The target was a bacterial DUF1292 domain-containing protein.

Target sequence: MNSMRFRAKYVSASENGDYYQVTFENTDPAGDAADMDGPDSPYLLIQRQFEDPDGGRCYVETHDEGYIGHFRLRSIEFSPSRLLLEIARDRNNRIEVIFDIGQSEFEEVERVIDIISGRSSPDDGHAL

Starting minibinder sequence: SNYIILYVRAKTLDKSKDKELYSLAILILESPNKIIEKEGYIAEPQYYNKKRDMYRYRVYRKEQ

Modelled complex:
Amino acid sequence: MNSMRFRAKYVSASENGDYYQVTFENTDPAGDAADMDGPDSPYLLIQRQFEDPDGGRCYVETHDEGYIGHFRLRSIEFSPSRLLLEIARDRNNRIEVIFDIGQSEFEEVERVIDIISGRSSPDDGHAL
Amino acid sequence: SNYIILYVRAKTLDKSKDKELYSLAILILESPNKIIEKEGYIAEPQYYNKKRDMYRYRVYRKEQ
Repeated sequence: MNSMRFRAKYVSASENGDYYQVTFENTDPAGDAADMDGPDSPYLLIQRQFEDPDGGRCYVETHDEGYIGHFRLRSIEFSPSRLLLEIARDRNNRIEVIFDIGQSEFEEVERVIDIISGRSSPDDGHAL
Repeated sequence: SNYIILYVRAKTLDKSKDKELYSLAILILESPNKIIEKEGYIAEPQYYNKKRDMYRYRVYRKEQ
């Protein structure tokens, strides 16, 4: 049963060094550094690092403090219009995000989601 | 992209961020809206969400 559901205007993926992350949000990621005007909207950030052993856990952060923490991801399903995430805890464990992204954006984000969830290696995956 | 996104809120400064990003979050709260350079990181401010009292930064890591 879904514990949290929201619509995101912006879906993006980032990587730097051993850190990989995807964000689902309602603030323009290309916004001005001095801009104090962000939409008052929910967000989801999922991040994985491969520098230190993590037991397969990802950092999850949302606008709701009750969802912030390190969790194994029981499942993560991603399409151009939807993300369904289940984190490994007993209650309030399902997050659904609705959006509408193009093919190029979908492919970029899907690649990083596969790395975060352990479906792909963070190594030279570009050669694949 | 070659950066990661960091959200920082004083109200929910969560010790569960991974340690290098947690250290940056502390510095951001100490000197908000400034570029921060620390041990191979550059953290650039993007915006501040007044309703959540939340800063959004781009964080670049020069070396792997």

All structures and outcomes below come from a structural model and are plausible predictions that have not been checked by measurement.

The first variant, R56→E, was predicted to bind far worse than the starting design. In the binder's fourth strand, R56 had formed a salt bridge with target E25 and rested against target P29. Glutamate would face E25 with a like charge, which probably explains why the model could no longer place the binder reliably. The starting sequence remained the working design.

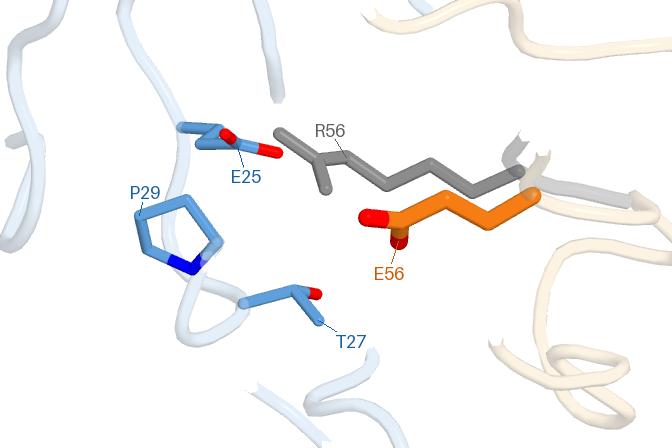
R56→E overlaid on the earlier pose near target E25, T27 and P29, with the old side chain gray, the new one orange and target residues blue. Each close-up shows one of several predicted models, with close polar atoms joined by dashes; the text goes by what most predictions agree on, which may be fewer bonds.

With I4→V and P45→G together, the modelled interface deteriorated sharply. Binder I4, in the first strand, had lain against target Y19, while P45, in the third, had no consistent contact. No reliable pose emerged. Valine may have shortened a useful hydrophobic contact, or glycine may have loosened the fold; the pair could not separate these possibilities and was dropped.

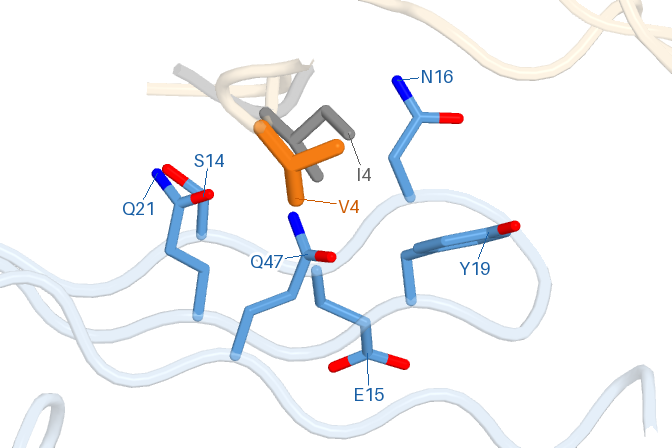
I4→V among target E15, N16, Y19 and Q21.

Combining K51→L with R58→V was expected to reduce affinity. The binder's loop residue K51 had formed a salt bridge with target D40, and fourth-strand R58 had hydrogen-bonded to the backbone of target P29. Neither replacement side chain can make such bonds, and the variant's position on the target was uncertain. Neither was kept.

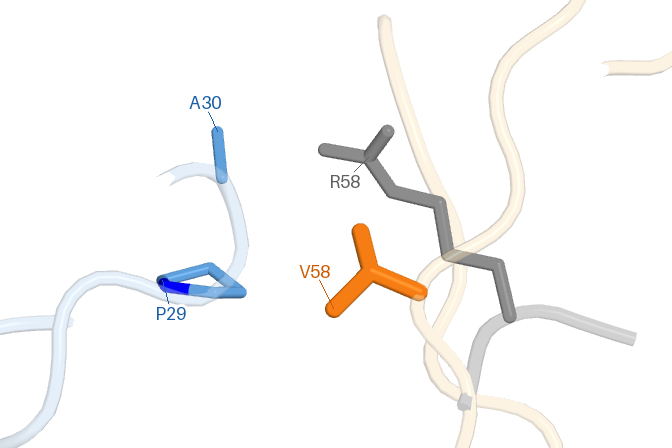
R58→V beside target P29 and A30.

Y41→W, in the binder's third strand, was predicted to bind better. Tyrosine had only grazed target Y19, whereas tryptophan settled against it, suggesting that the larger ring filled the gap more effectively. Elsewhere, binder K11 gained contact with target E65, and binder K51 shifted its packing from target D40 to P39. This became the working design.

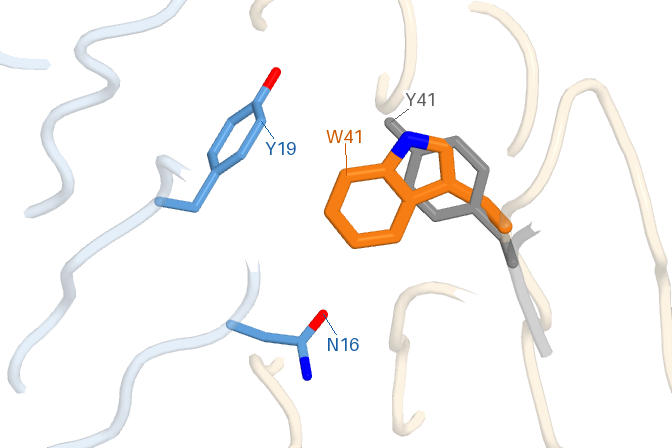
Y41→W near target N16 and Y19.

The variant with S16→N and K17→R, neighbours in a binder loop, was expected to be a weaker binder. Asparagine kept the backbone hydrogen bond to target H70 and added contacts with target I68 and G69. Arginine still lay against target Y59 but lacked lysine's hydrogen bond to it and salt bridge to target E61. Those losses may have outweighed the gains, though neither substitution was tested alone. Both were discarded.

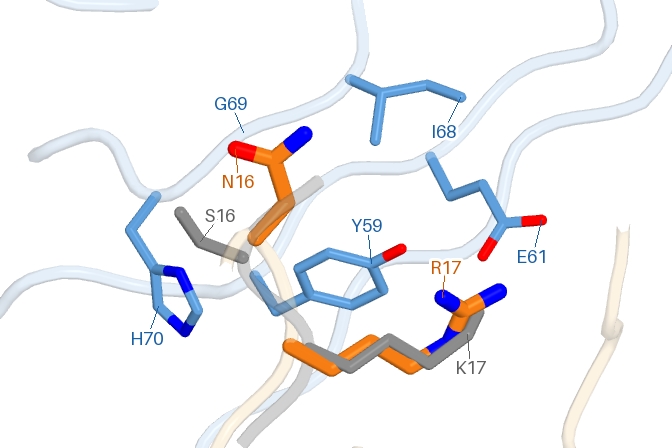
S16→N and K17→R with target Y59, E61, I68, G69 and H70.

R58→Y made the modelled interface deteriorate and was not retained. Tyrosine preserved the hydrogen bond to the backbone of target P29, so the contacts did not explain the result. Arginine's positive charge may have suited this acid-rich target loop.

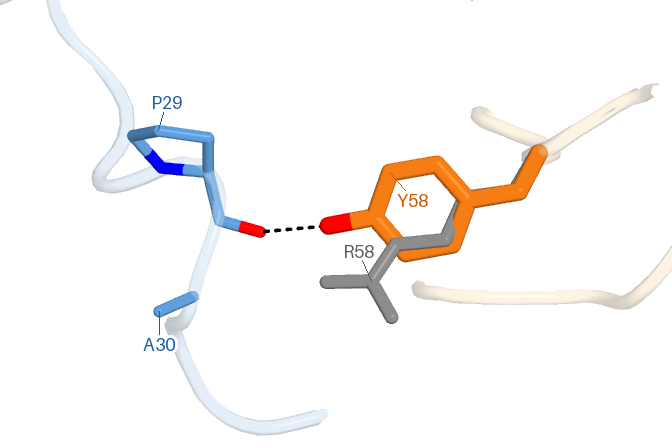
R58→Y next to target P29 and A30.

L21→P, in the binder's first helix, was predicted to bind worse. Leucine had leaned on target Y19; proline held no lasting contact and could also have distorted the helix. Binder I5 gained contact with target L45, but binder D18 lost its hydrogen bond to target H70. Leucine stayed.

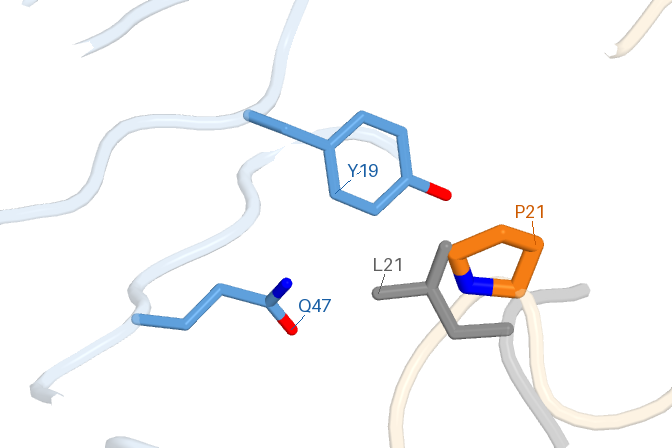
L21→P near target Y19 and Q47.

Y48→W was expected to reduce affinity greatly. In the working design this third-strand tyrosine had no persistent contact with the target, yet tryptophan left the model without a dependable pose. No lost contact accounted for this, although the bulkier ring might have disturbed the binder itself. The substitution was set aside.

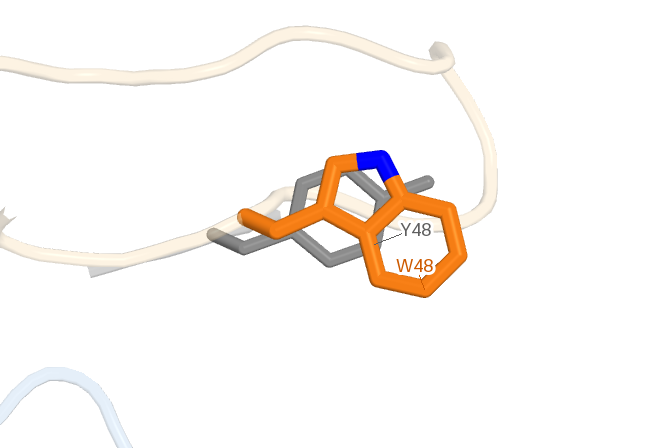
Y48→W, with no target residue close enough to be drawn.

For E20→Y, in the binder's first helix, the prediction was weaker binding. Tyrosine removed a like-charge approach to target E51 and lay against both E51 and target Y19. However, binder K11 lost its salt bridge with target E65, and binder R52 lost its packing against target S41. Accommodating the large ring may have shifted the binder at the expense of these distant contacts. The working design was unchanged.

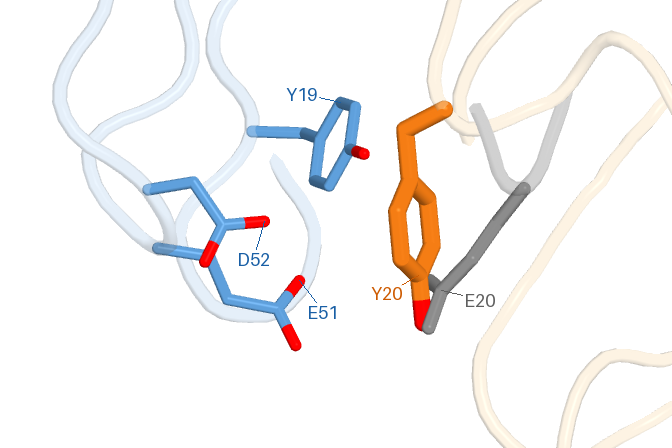
E20→Y with target Y19, E51 and D52.

The modelled interface improved with S16→Q. Serine had made a backbone hydrogen bond with target H70; glutamine hydrogen-bonded to H70 and also reached target Y59, plausibly through its greater length. The binder loop rearranged its contacts: K17 gained packing and a backbone hydrogen bond with H70 but gave up its salt bridge to target E61, while D18 lost its bond to H70. Q16 was carried forward.

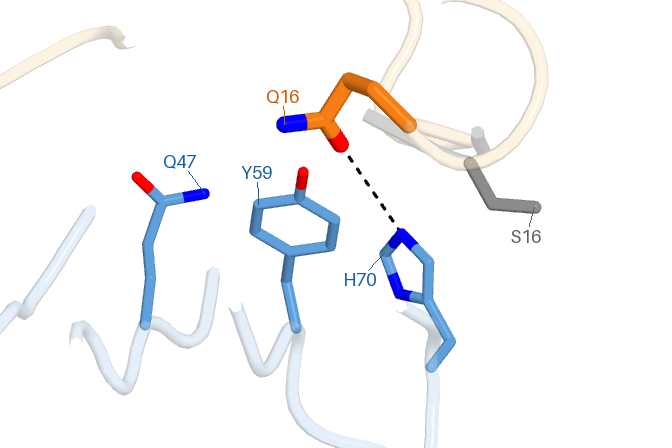
S16→Q among target Q47, Y59 and H70.

K19→G, in the binder's first helix, was expected to give a much weaker binder. Lysine had only brushed target D52, and glycine only brushed target Y19. The larger changes lay nearby: binder Q16 and K17 lost their hydrogen bonds to target H70, although binder K15 gained one to the backbone of target E65. Flexible glycine may have unsettled the helix and the preceding loop. K19 was retained.

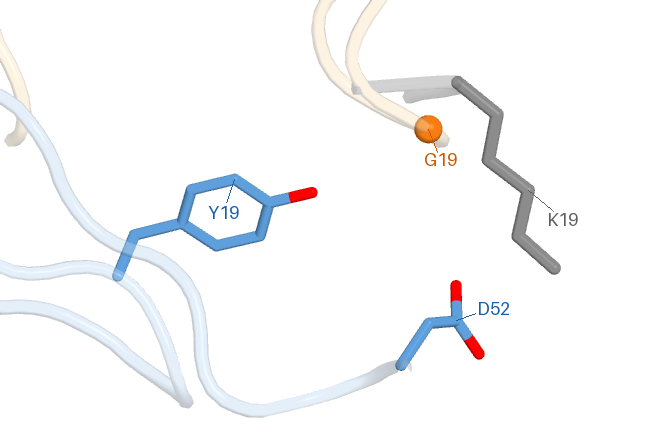
K19→G near target Y19 and D52.

R58→L was predicted to bind worse and was dropped. Leucine lost the hydrogen bond to the backbone of target P29 and made no regular contact in its place. Binder Q16 also lost its contacts with target Y59 and H70, and binder S1 its backbone pairing with target A13. Since tyrosine had kept the P29 bond and still fared worse, arginine probably offered something more, perhaps its charge.

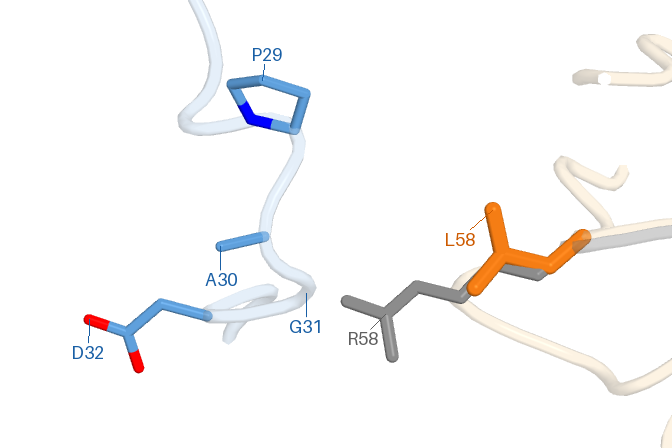
R58→L beside target P29, A30, G31 and D32.

Together, R9→Q and E20→L were expected to enhance affinity. The binder's loop residue R9 had made salt bridges with target E61 and E65 and hydrogen bonds to target Y43 and the T62 backbone; glutamine only skimmed Y43 and E61. Binder E20 had hydrogen-bonded to target Y19 but sat near the like charges of target E51 and D52. Leucine removed that repulsion and nestled against Y19, with less bulk than the earlier tyrosine. Binder D18 gained a hydrogen bond to Y19 while losing contact with target Q49. Both substitutions entered the working design, and their separate contributions remained unknown.

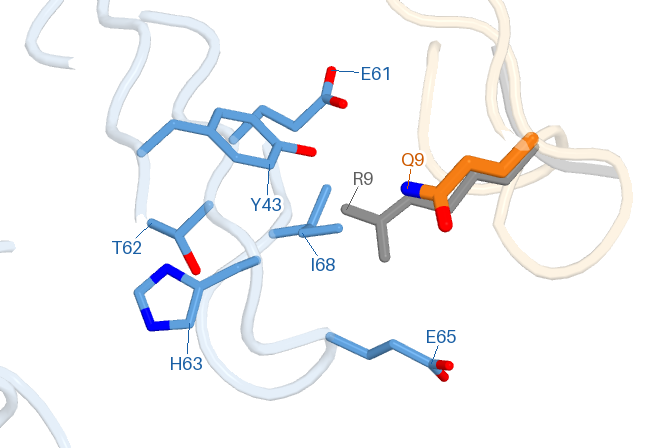
R9→Q with target Y43, E61, T62, H63 and E65.

Y60→W, in the binder's fourth strand, left predicted binding about the same. Both rings made only glancing contact with target N16, so the extra surface apparently found little use. Binder S1 lost its backbone pairing with target A13, and the variant was not adopted.

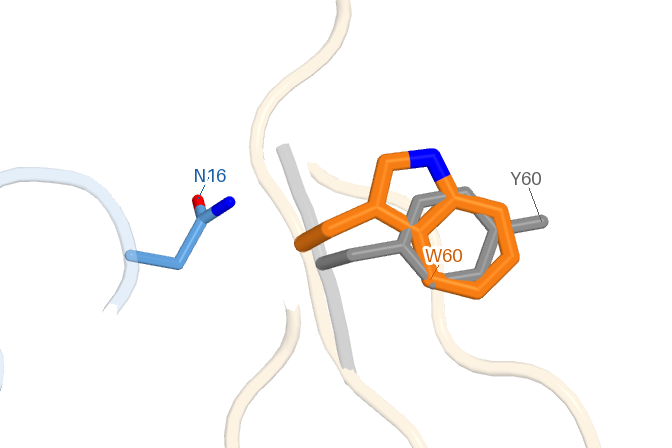
Y60→W next to target N16.

With Y7→E, in the binder's first strand, the modelled interface was neither clearly better nor worse. Tyrosine had hydrogen-bonded to target E25 and lain against target Y43, L45 and E61. Glutamate instead brought a like charge near E25 and E61, and binder M54 lost contact with Y43. Binder R58 gained a hydrogen bond to the backbone of target A30, but the contacts did not fully explain this tolerance. Tyrosine stayed in the working design.

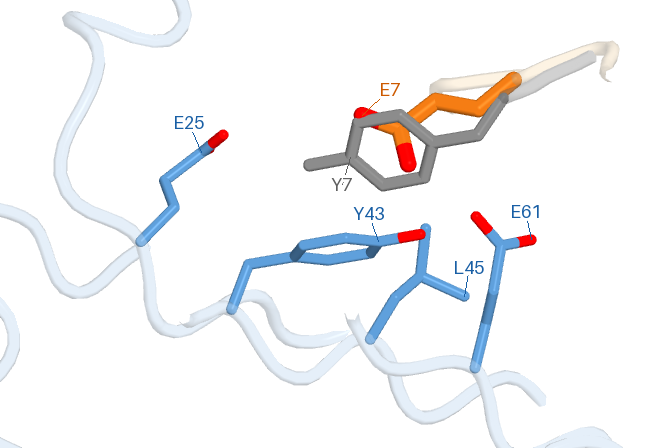
Y7→E among target E25, Y43, L45 and E61.

The pairing of K51→L and Y60→E was expected to reduce affinity. Binder K51 had by then been resting against target G38, and leucine touched target P39 instead. Position 60 stayed at the fringe of target N16. These small differences explained little, but both substitutions made the binder more negative, which may have been unfavorable against an acidic target. Neither was carried forward.

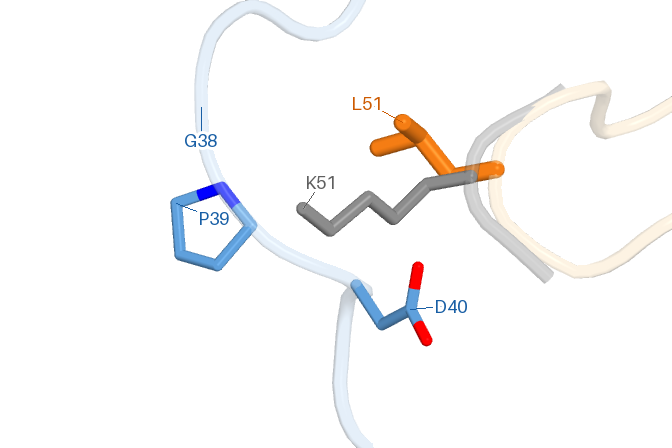
K51→L near target G38, P39 and D40.

Y7→F was predicted to bind better. Phenylalanine kept the ring contacts with target Y43, L45 and E61 and gave up only the hydrogen bond to target E25. That bond, also absent with glutamate, seemed dispensable, and a ring without a hydroxyl may have been easier to bury. F7 joined the working design.

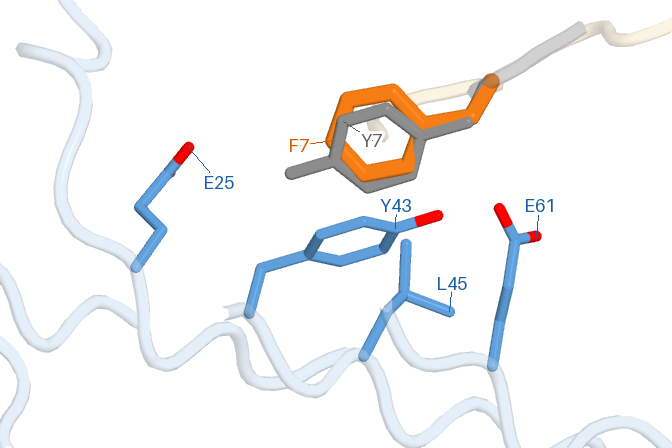
Y7→F with target E25, Y43, L45 and E61.

Y48→F made little difference to predicted affinity. The binder's tyrosine had just grazed target A34, and phenylalanine had no consistent contact. The hydroxyl thus appeared unimportant, and the earlier result with tryptophan may have reflected ring size. Y48 was left in place.

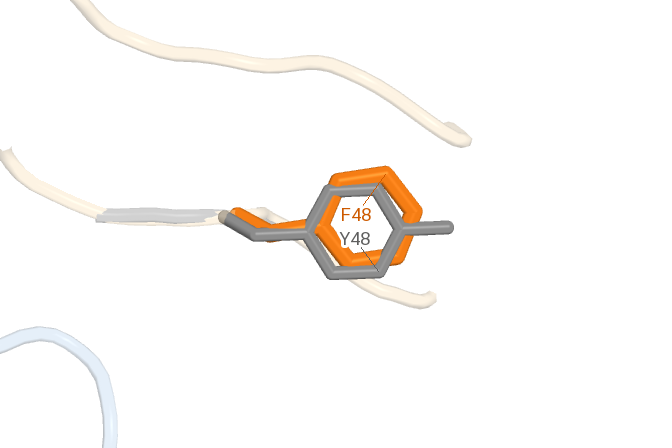
Y48→F, with no target residue near enough to be shown.

The best design overall carried Y7→F, R9→Q, S16→Q, E20→L and Y41→W. It had a confidently modelled interface and was predicted to bind far better than the starting design.

Final sequence: SNYIILFVQAKTLDKQKDKLLYSLAILILESPNKIIEKEGWIAEPQYYNKKRDMYRYRVYRKEQ

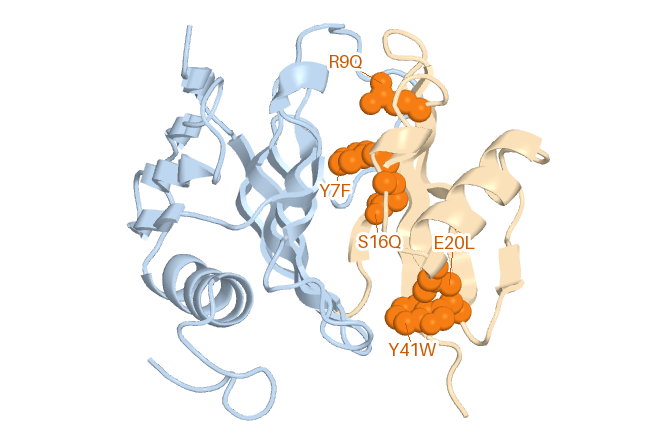
The final complex, with the target pale blue, the binder pale orange and the side chains that differ from the start as orange spheres.

The predictions favored a hydrophobic cluster around target Y19, made of binder I4, L20, L21 and W41, with the large aromatic at position 41 rather than 20. A second patch, target Y43, L45 and E61, was best served by phenylalanine at binder position 7, with M54 alongside. Target Y59 and H70 suited the long polar side chain of binder Q16, supported by K17. The binder's first few residues added backbone hydrogen bonds along target A13 to N16 and to Q21.

Positive charge appeared useful in particular places: binder R56 opposite target E25, R58 near the loop around target P29, and possibly K51 near target D37 to D40. Not every salt bridge was needed, since those of binder R9 were lost in a variant predicted to bind better. On the binder, the predictions argued against an acid at position 56, tyrosine or leucine at 58, tryptophan at 48, and glycine at 19 or proline at 21 in the first helix.